Researcher: How does a binder grip a surface that mixes positive charges, exposed strand backbone and hydrophobic patches? That is the problem at this site on a putative phage head-tail adaptor from Lactobacillaceae.

Target: MQIAVQRLCKVVSFGTVDSVENDNTGDYYTKFVAQFSKHYADYQRTQTQNYQVNGTDLANTIIIVIRSTDKVDKALKAQFKNSEDVYDIVDISKGTTGKPIDYDLVTLKLQKGV

Starting nanobody: QVQLVESGGGSVQAGGSLRLSCAASGNTDLIDTMGWFRQAPGKEREGVAALSTNGGNTYYADSVKGRFTVSLDNAKNTVYLQMNSLKPEDTALYYCAAADIVGSNLERFARYVDYWGQGTQVTVSA

Modeller: Every structure and binding effect here is computed, not measured. Numbering runs sequentially along each chain rather than following an antibody scheme. Edited residues are the binder's, and the partners they touch are the target's.

Researcher: Binder Asp29 touches target Ile101, Asp32 pairs with Arg67, and Arg108 hydrogen-bonds to Gln35. Does editing aspartate 29 to phenylalanine, aspartate 32 to glutamate and arginine 108 to leucine weaken binding?

Modeller: No, predicted binding strengthens, making this the working design. Phe29 lies against target Arg67, Ile101 and Tyr103. Glu32 forms salt bridges with Lys38 and Arg67 and hydrogen-bonds to His39, while Leu108 only grazes Gln35. Added reach and packing probably help, though their contributions are inseparable.

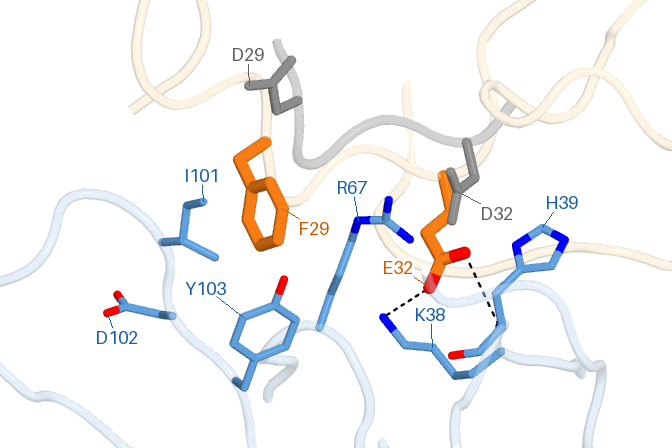
Aspartate 32 to glutamate and aspartate 29 to phenylalanine (old gray, new orange), near target Lys38, Arg67 and Ile101 (blue). Dashes in these pictures mark polar contacts in a single prediction; the description keeps to bonds found in a majority of the models.

Researcher: Binder Asp100 bonds with Lys38, Thr69 and Lys71. Take aspartate 100 to tyrosine, reverting phenylalanine 29 to aspartate and glutamate 32 to aspartate beside Arg67. Which binds more tightly, mutant or working design?

Modeller: The working design, by a wide predicted margin. The mutant cannot be placed reliably, perhaps because it surrenders both the earlier gains and a salt bridge to Lys71.

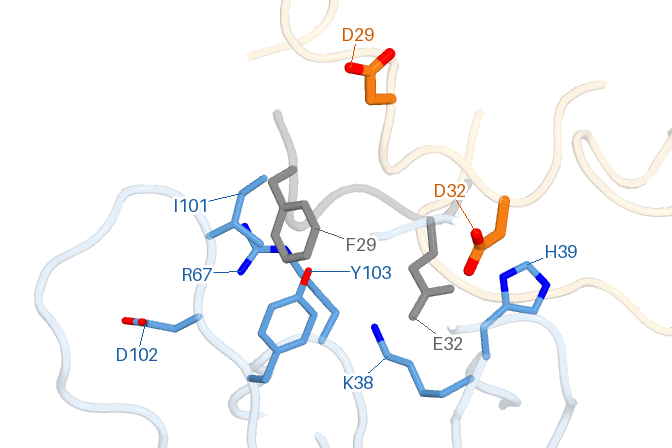
Glutamate 32 to aspartate and phenylalanine 29 to aspartate, near target Lys38, Arg67 and Ile101.

Researcher: Binder Tyr112 rests on Phe36 and, like Asp100, meets Lys71; Phe29 covers Arg67. Do phenylalanine 29 to histidine, aspartate 100 to glutamate and tyrosine 112 to lysine make a better binder?

Modeller: No, it is predicted far worse, with no trustworthy binding arrangement. Placing lysine beside target Lys71 may contribute.

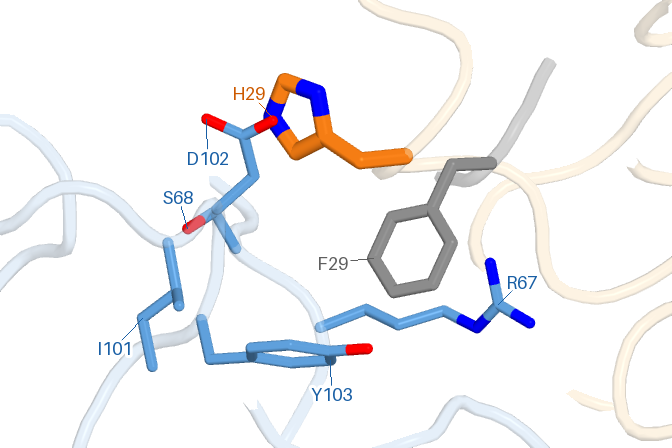
Phenylalanine 29 to histidine, near target Arg67, Ile101 and Tyr103.

Researcher: Is binding preserved with phenylalanine 29 to leucine, leucine 30 to lysine, asparagine 54 to arginine and valine 102 to threonine? The originals touch Arg67, Ser68, His39 and Ser37, respectively.

Modeller: No, modelled binding is reduced. Arg54 reaches the backbone of target Val5 and Leu8, but Leu29 packs less and binder Glu32 loses its Arg67 bridge. Extra positive charge probably suits this surface poorly.

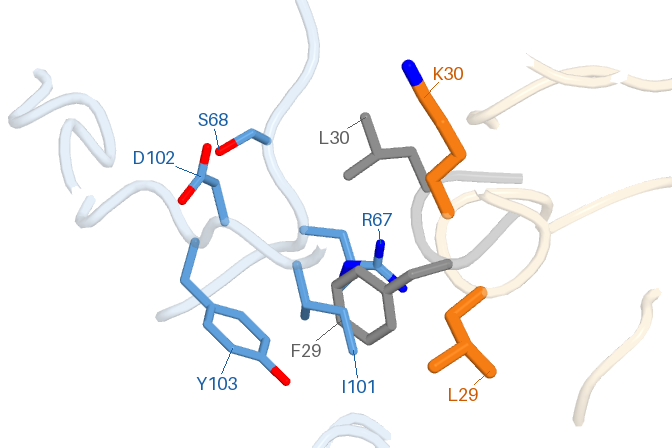
Phenylalanine 29 to leucine and leucine 30 to lysine, near target Arg67, Ser68 and Ile101.

Researcher: Binder Ser52 brushes His39, Gly55 has no steady partner, and Val102 pairs backbones with Ser37. How does a mutant with serine 52 to aspartate, glycine 55 to aspartate and valine 102 to isoleucine rank?

Modeller: Above the working design in predicted binding, so it takes over. Both aspartates meet His39, and Asp52 hydrogen-bonds to it as binder Glu32 releases that side chain's hydrogen bond. Ile102 extends onto Lys38 and His39. Enclosing the histidine plausibly helps.

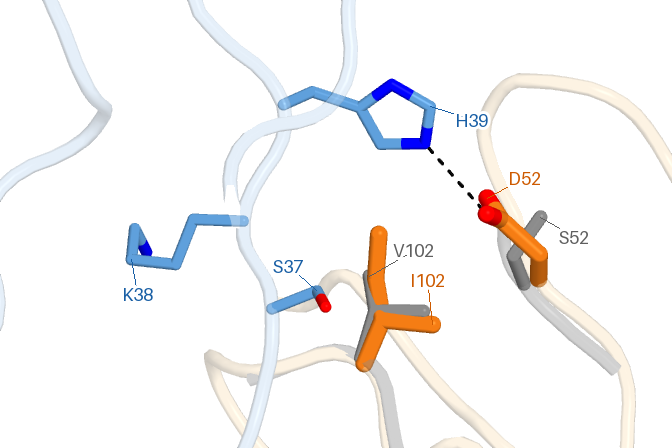
Valine 102 to isoleucine and serine 52 to aspartate, near target Ser37, Lys38 and His39.

Researcher: Binder Asn54 touches His39, its Ile101 touches Phe36, Lys38 and Lys71, and Ser104 is free. Should asparagine 54 to aspartate, isoleucine 101 to alanine and serine 104 to proline worsen binding?

Modeller: No, it is expected to be about the same, and the working design stays. Asp54 bridges to Arg67 while Ala101 loses Lys38, possibly offsetting changes.

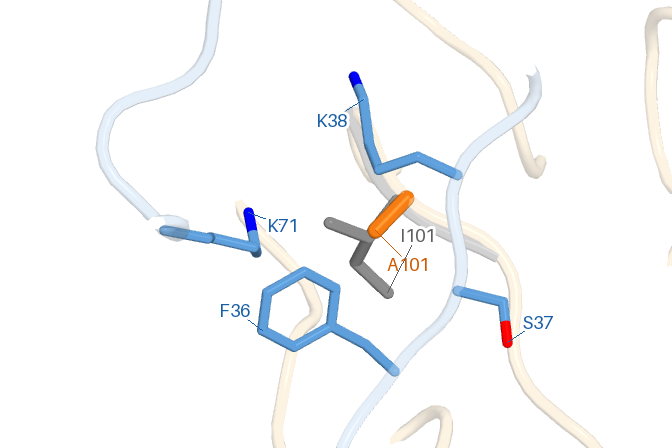
Isoleucine 101 to alanine, near target Phe36, Lys38 and Lys71.

Researcher: Binder Ile101, Tyr112 and Asp114 all contact Lys71. Do isoleucine 101 to glutamate, tyrosine 112 to alanine and aspartate 114 to lysine weaken binding?

Modeller: Yes, sharply in the prediction. Glu101 pairs with Lys71, but positions 112 and 114 disengage and binder Glu32 leaves His39. The new salt bridge apparently cannot cover those losses.

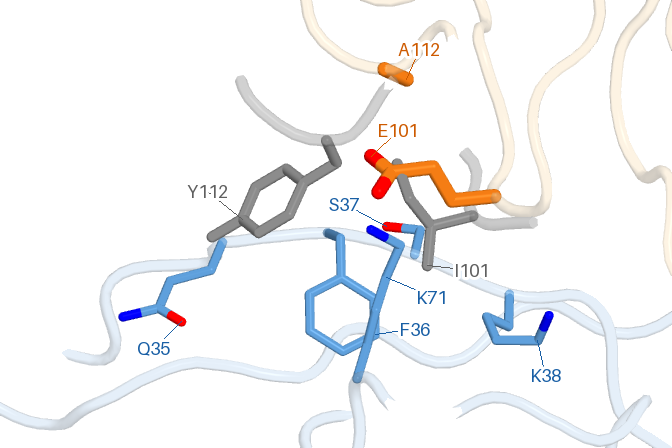
Isoleucine 101 to glutamate and tyrosine 112 to alanine, near target Phe36 and Lys71.

Researcher: Binder Phe29 and Glu32 share Arg67, and Tyr112 covers Phe36. With phenylalanine 29 to tryptophan, glutamate 32 to lysine and tyrosine 112 to methionine, which design binds more tightly?

Modeller: The working design is predicted far tighter. The mutant's placement is uncertain, but Lys32 would presumably repel target Lys38 and Arg67.

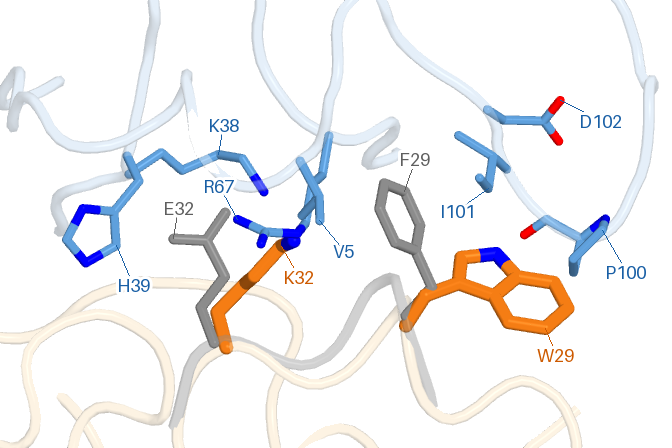
Phenylalanine 29 to tryptophan and glutamate 32 to lysine, overlaid on the earlier design's pose near target Lys38 and Arg67.

Researcher: Take those same contacts, plus binder Asp114's bridge to Lys71. Do phenylalanine 29 to valine, glutamate 32 to lysine, tyrosine 112 to glycine and aspartate 114 to glutamine give a better binder?

Modeller: No, predicted much worse, without a dependable complex. Losing two acids and two aromatic rings probably strips away too much.

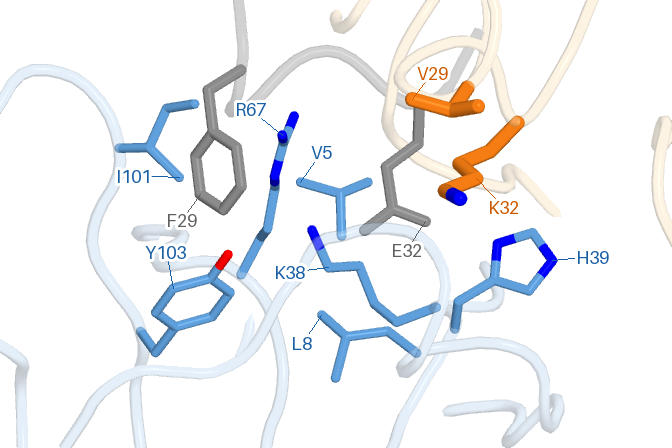
Glutamate 32 to lysine and phenylalanine 29 to valine, near target Lys38, His39 and Arg67.

Researcher: Binder Phe29 and Leu30 touch Arg67, Asn54 touches His39, and Gly103 is unengaged. Is binding preserved with phenylalanine 29 to proline, leucine 30 to isoleucine, asparagine 54 to aspartate and glycine 103 to proline?

Modeller: Preserved and improved, by prediction, so this becomes the working design. Pro29 and Ile30 meet target Ile101, Asp54 pairs with Arg67, and binder Ser104 now hydrogen-bonds to the backbone of Ala34 and Gln35. Pro103 makes little contact, so it may help by shaping the loop.

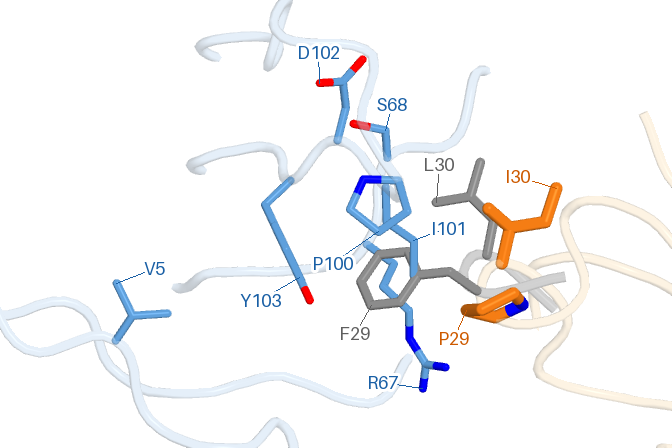
Phenylalanine 29 to proline and leucine 30 to isoleucine, near target Arg67 and Ile101.

Researcher: At those new contacts, how would proline 29 to tyrosine, aspartate 54 to glycine and serine 104 to alanine rank?

Modeller: Level in predicted binding, so the edits are not kept. Position 54's salt bridge disappears, but Tyr29 retains proline's contacts and Ala104 still pairs backbones with Gln35, which may suffice.

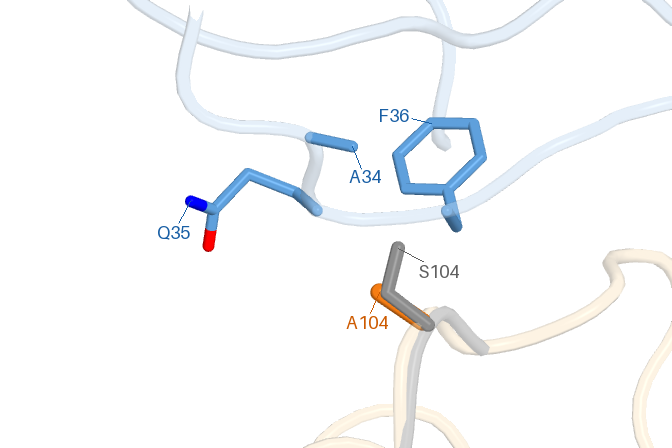
Serine 104 to alanine, near target Ala34, Gln35 and Phe36.

Researcher: Binder Asp52, Asp54 and Ile102 surround His39, while Ser104 holds Gln35. Should aspartate 52 to tyrosine, aspartate 54 to isoleucine, isoleucine 102 to valine and serine 104 to threonine worsen binding?

Modeller: Yes, it is predicted worse. His39 loses position 52's hydrogen bond and position 102's packing, and Arg67 loses its salt bridges, probably loosening that patch.

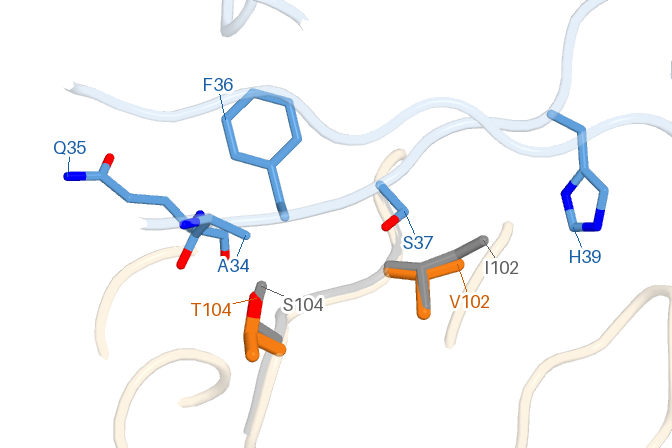
Serine 104 to threonine and isoleucine 102 to valine, near target Gln35, Ser37 and His39.

Researcher: Binder Asp54 pairs with Arg67, Asp100 with Lys71, and Ile102 touches His39. Do aspartate 54 to phenylalanine, aspartate 100 to glutamine and isoleucine 102 to valine weaken binding?

Modeller: Yes, computed binding falls. Phe54 reaches target Val5 and Leu8, but Gln100 loses Thr69 and Lys71, and Arg67 goes unpaired. The added packing seems insufficient compensation.

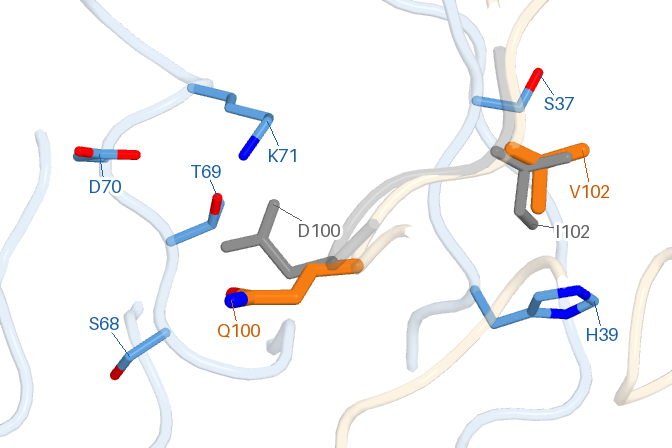
Aspartate 100 to glutamine and isoleucine 102 to valine, near target His39, Thr69 and Lys71.

Researcher: Binder Ile31 skims Arg67, Glu32 bridges Lys38 and Arg67, and Ile102 covers Ser37 and His39. With isoleucine 31 to valine, glutamate 32 to tyrosine and isoleucine 102 to threonine, which binds more tightly?

Modeller: The working design, as modelled. Tyr32 hydrogen-bonds to Arg67 but forms no salt bridges, and Thr102 keeps only its backbone bond. Both losses could matter.

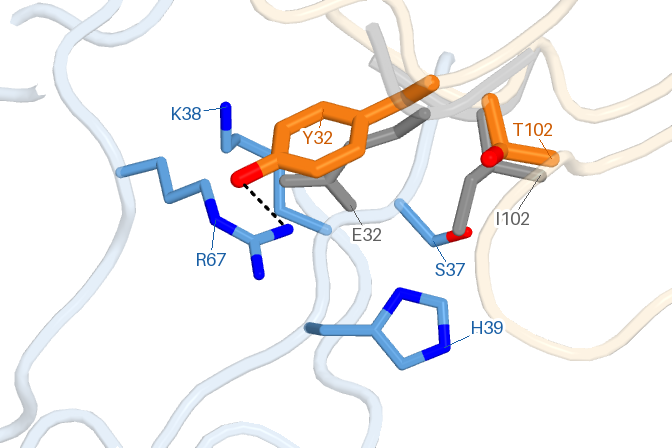
Glutamate 32 to tyrosine and isoleucine 102 to threonine, near target Ser37, Lys38 and Arg67.

Researcher: Binder Glu32 and Ile101 both touch Lys38, while Pro103 grazes Gln35. Are glutamate 32 to aspartate, isoleucine 101 to leucine and proline 103 to serine an improvement?

Modeller: No, predicted binding is far worse. Asp32 keeps only Arg67, Leu101 loses Lys38, and Ser103 has no steady partner. Shorter reach and a looser loop are plausible causes.

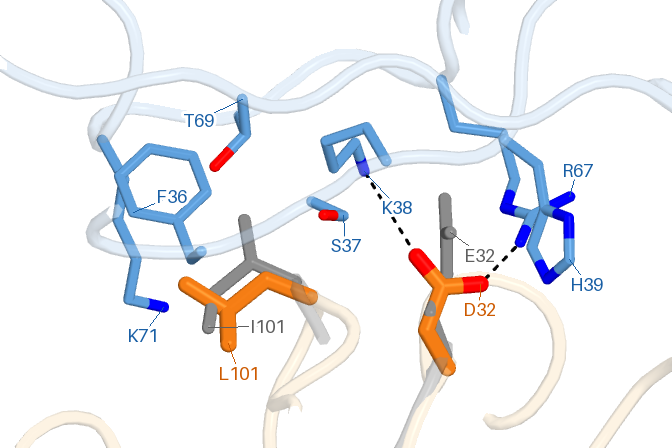
Isoleucine 101 to leucine and glutamate 32 to aspartate, near target Lys38, Arg67 and Lys71.

Researcher: Binder Pro29 contacts target Arg67 and Ile101, whereas binder Asn27 and Ile31 hardly reach the surface. Is binding preserved with asparagine 27 to valine, proline 29 to phenylalanine and isoleucine 31 to glutamate?

Modeller: Yes, essentially preserved in the prediction, and the working design stands. None of the replacements makes steady contact, suggesting this edge now contributes little.

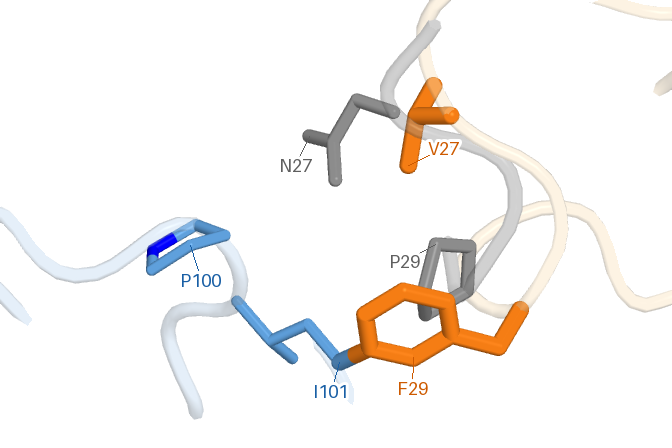
Proline 29 to phenylalanine and asparagine 27 to valine, near target Pro100 and Ile101.

Researcher: Binder Pro29 and Asp54 contact Arg67, and Tyr112 contacts Phe36 and Lys71. Where do proline 29 to glutamine, aspartate 54 to valine and tyrosine 112 to phenylalanine rank?

Modeller: Predicted level with the working design, which stays. Gln29 keeps proline's contacts, Val54 drops the salt bridge, and Phe112 retains the packing, so the hydroxyl looks dispensable.

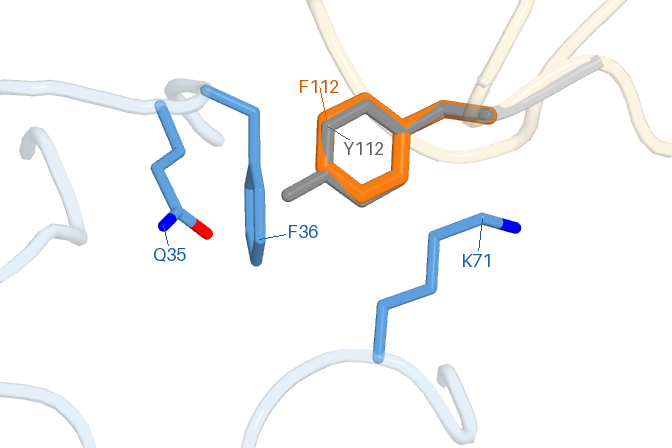
Tyrosine 112 to phenylalanine, near target Gln35, Phe36 and Lys71.

Researcher: Binder Pro29 meets Arg67, its Asp100 and Ile101 meet Lys71, and Pro103 brushes Phe36. Should proline 29 to phenylalanine, aspartate 100 to glutamate, isoleucine 101 to glycine and proline 103 to serine worsen binding?

Modeller: Yes, the predicted loss is large. Phe29 packs more broadly, but Glu100 misses Lys71, Gly101 scarcely touches anything, and binder Ser104 loses bonds to the strand. The loop probably loses its shape.

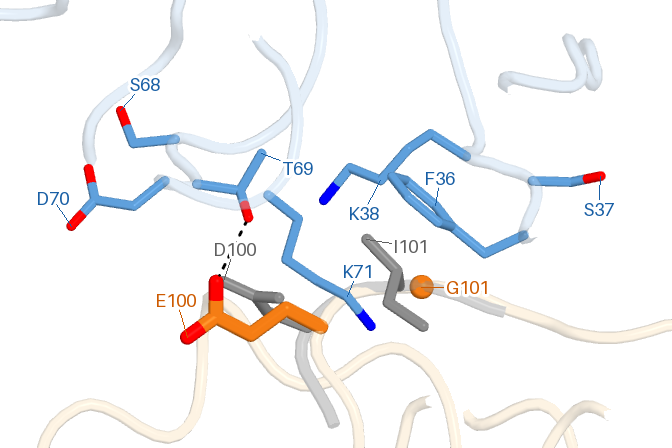
Aspartate 100 to glutamate and isoleucine 101 to glycine, near target Lys38, Thr69 and Lys71.

Researcher: Which design is best overall?

Modeller: The working design, predicted to bind far better than the start, with a confidently modelled interface. Its edits leave it with Pro29, Ile30, Glu32, Asp52, Asp54, Asp55, Ile102, Pro103 and Leu108.

Sequence: QVQLVESGGGSVQAGGSLRLSCAASGNTPIIETMGWFRQAPGKEREGVAALDTDDGNTYYADSVKGRFTVSLDNAKNTVYLQMNSLKPEDTALYYCAAADIIPSNLELFARYVDYWGQGTQVTVSA

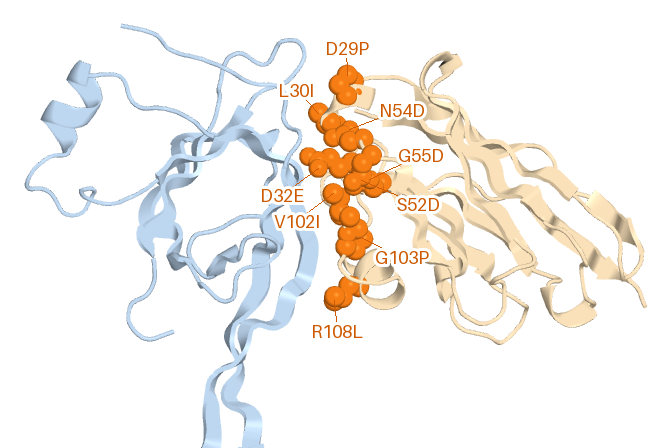
The final complex, target pale blue and binder pale orange, with side chains that differ from the start as orange spheres.

Researcher: What does this target want from a binder?

Modeller: The edits came in groups, so individual roles are inferred. The predictions favor acids of suitable length: glutamate at 32 spanning target Lys38 and Arg67, aspartates at 100 and 114 facing Lys71, and aspartate at 52 beside His39.

They also favor a binder loop pairing backbones with target Gln35 and Ser37, with isoleucine at 102 for packing, proline at 103 for shape and a small residue at 104. Target Phe36 and Lys71 suit an aliphatic side chain at 101 and an aromatic ring at 112. Binder positions 29 and 54 tolerate variety.

The predictions disfavor mutants that add positive charge near the basic residues, remove the ring at 112, or change the length or charge of the acids at 32 and 100.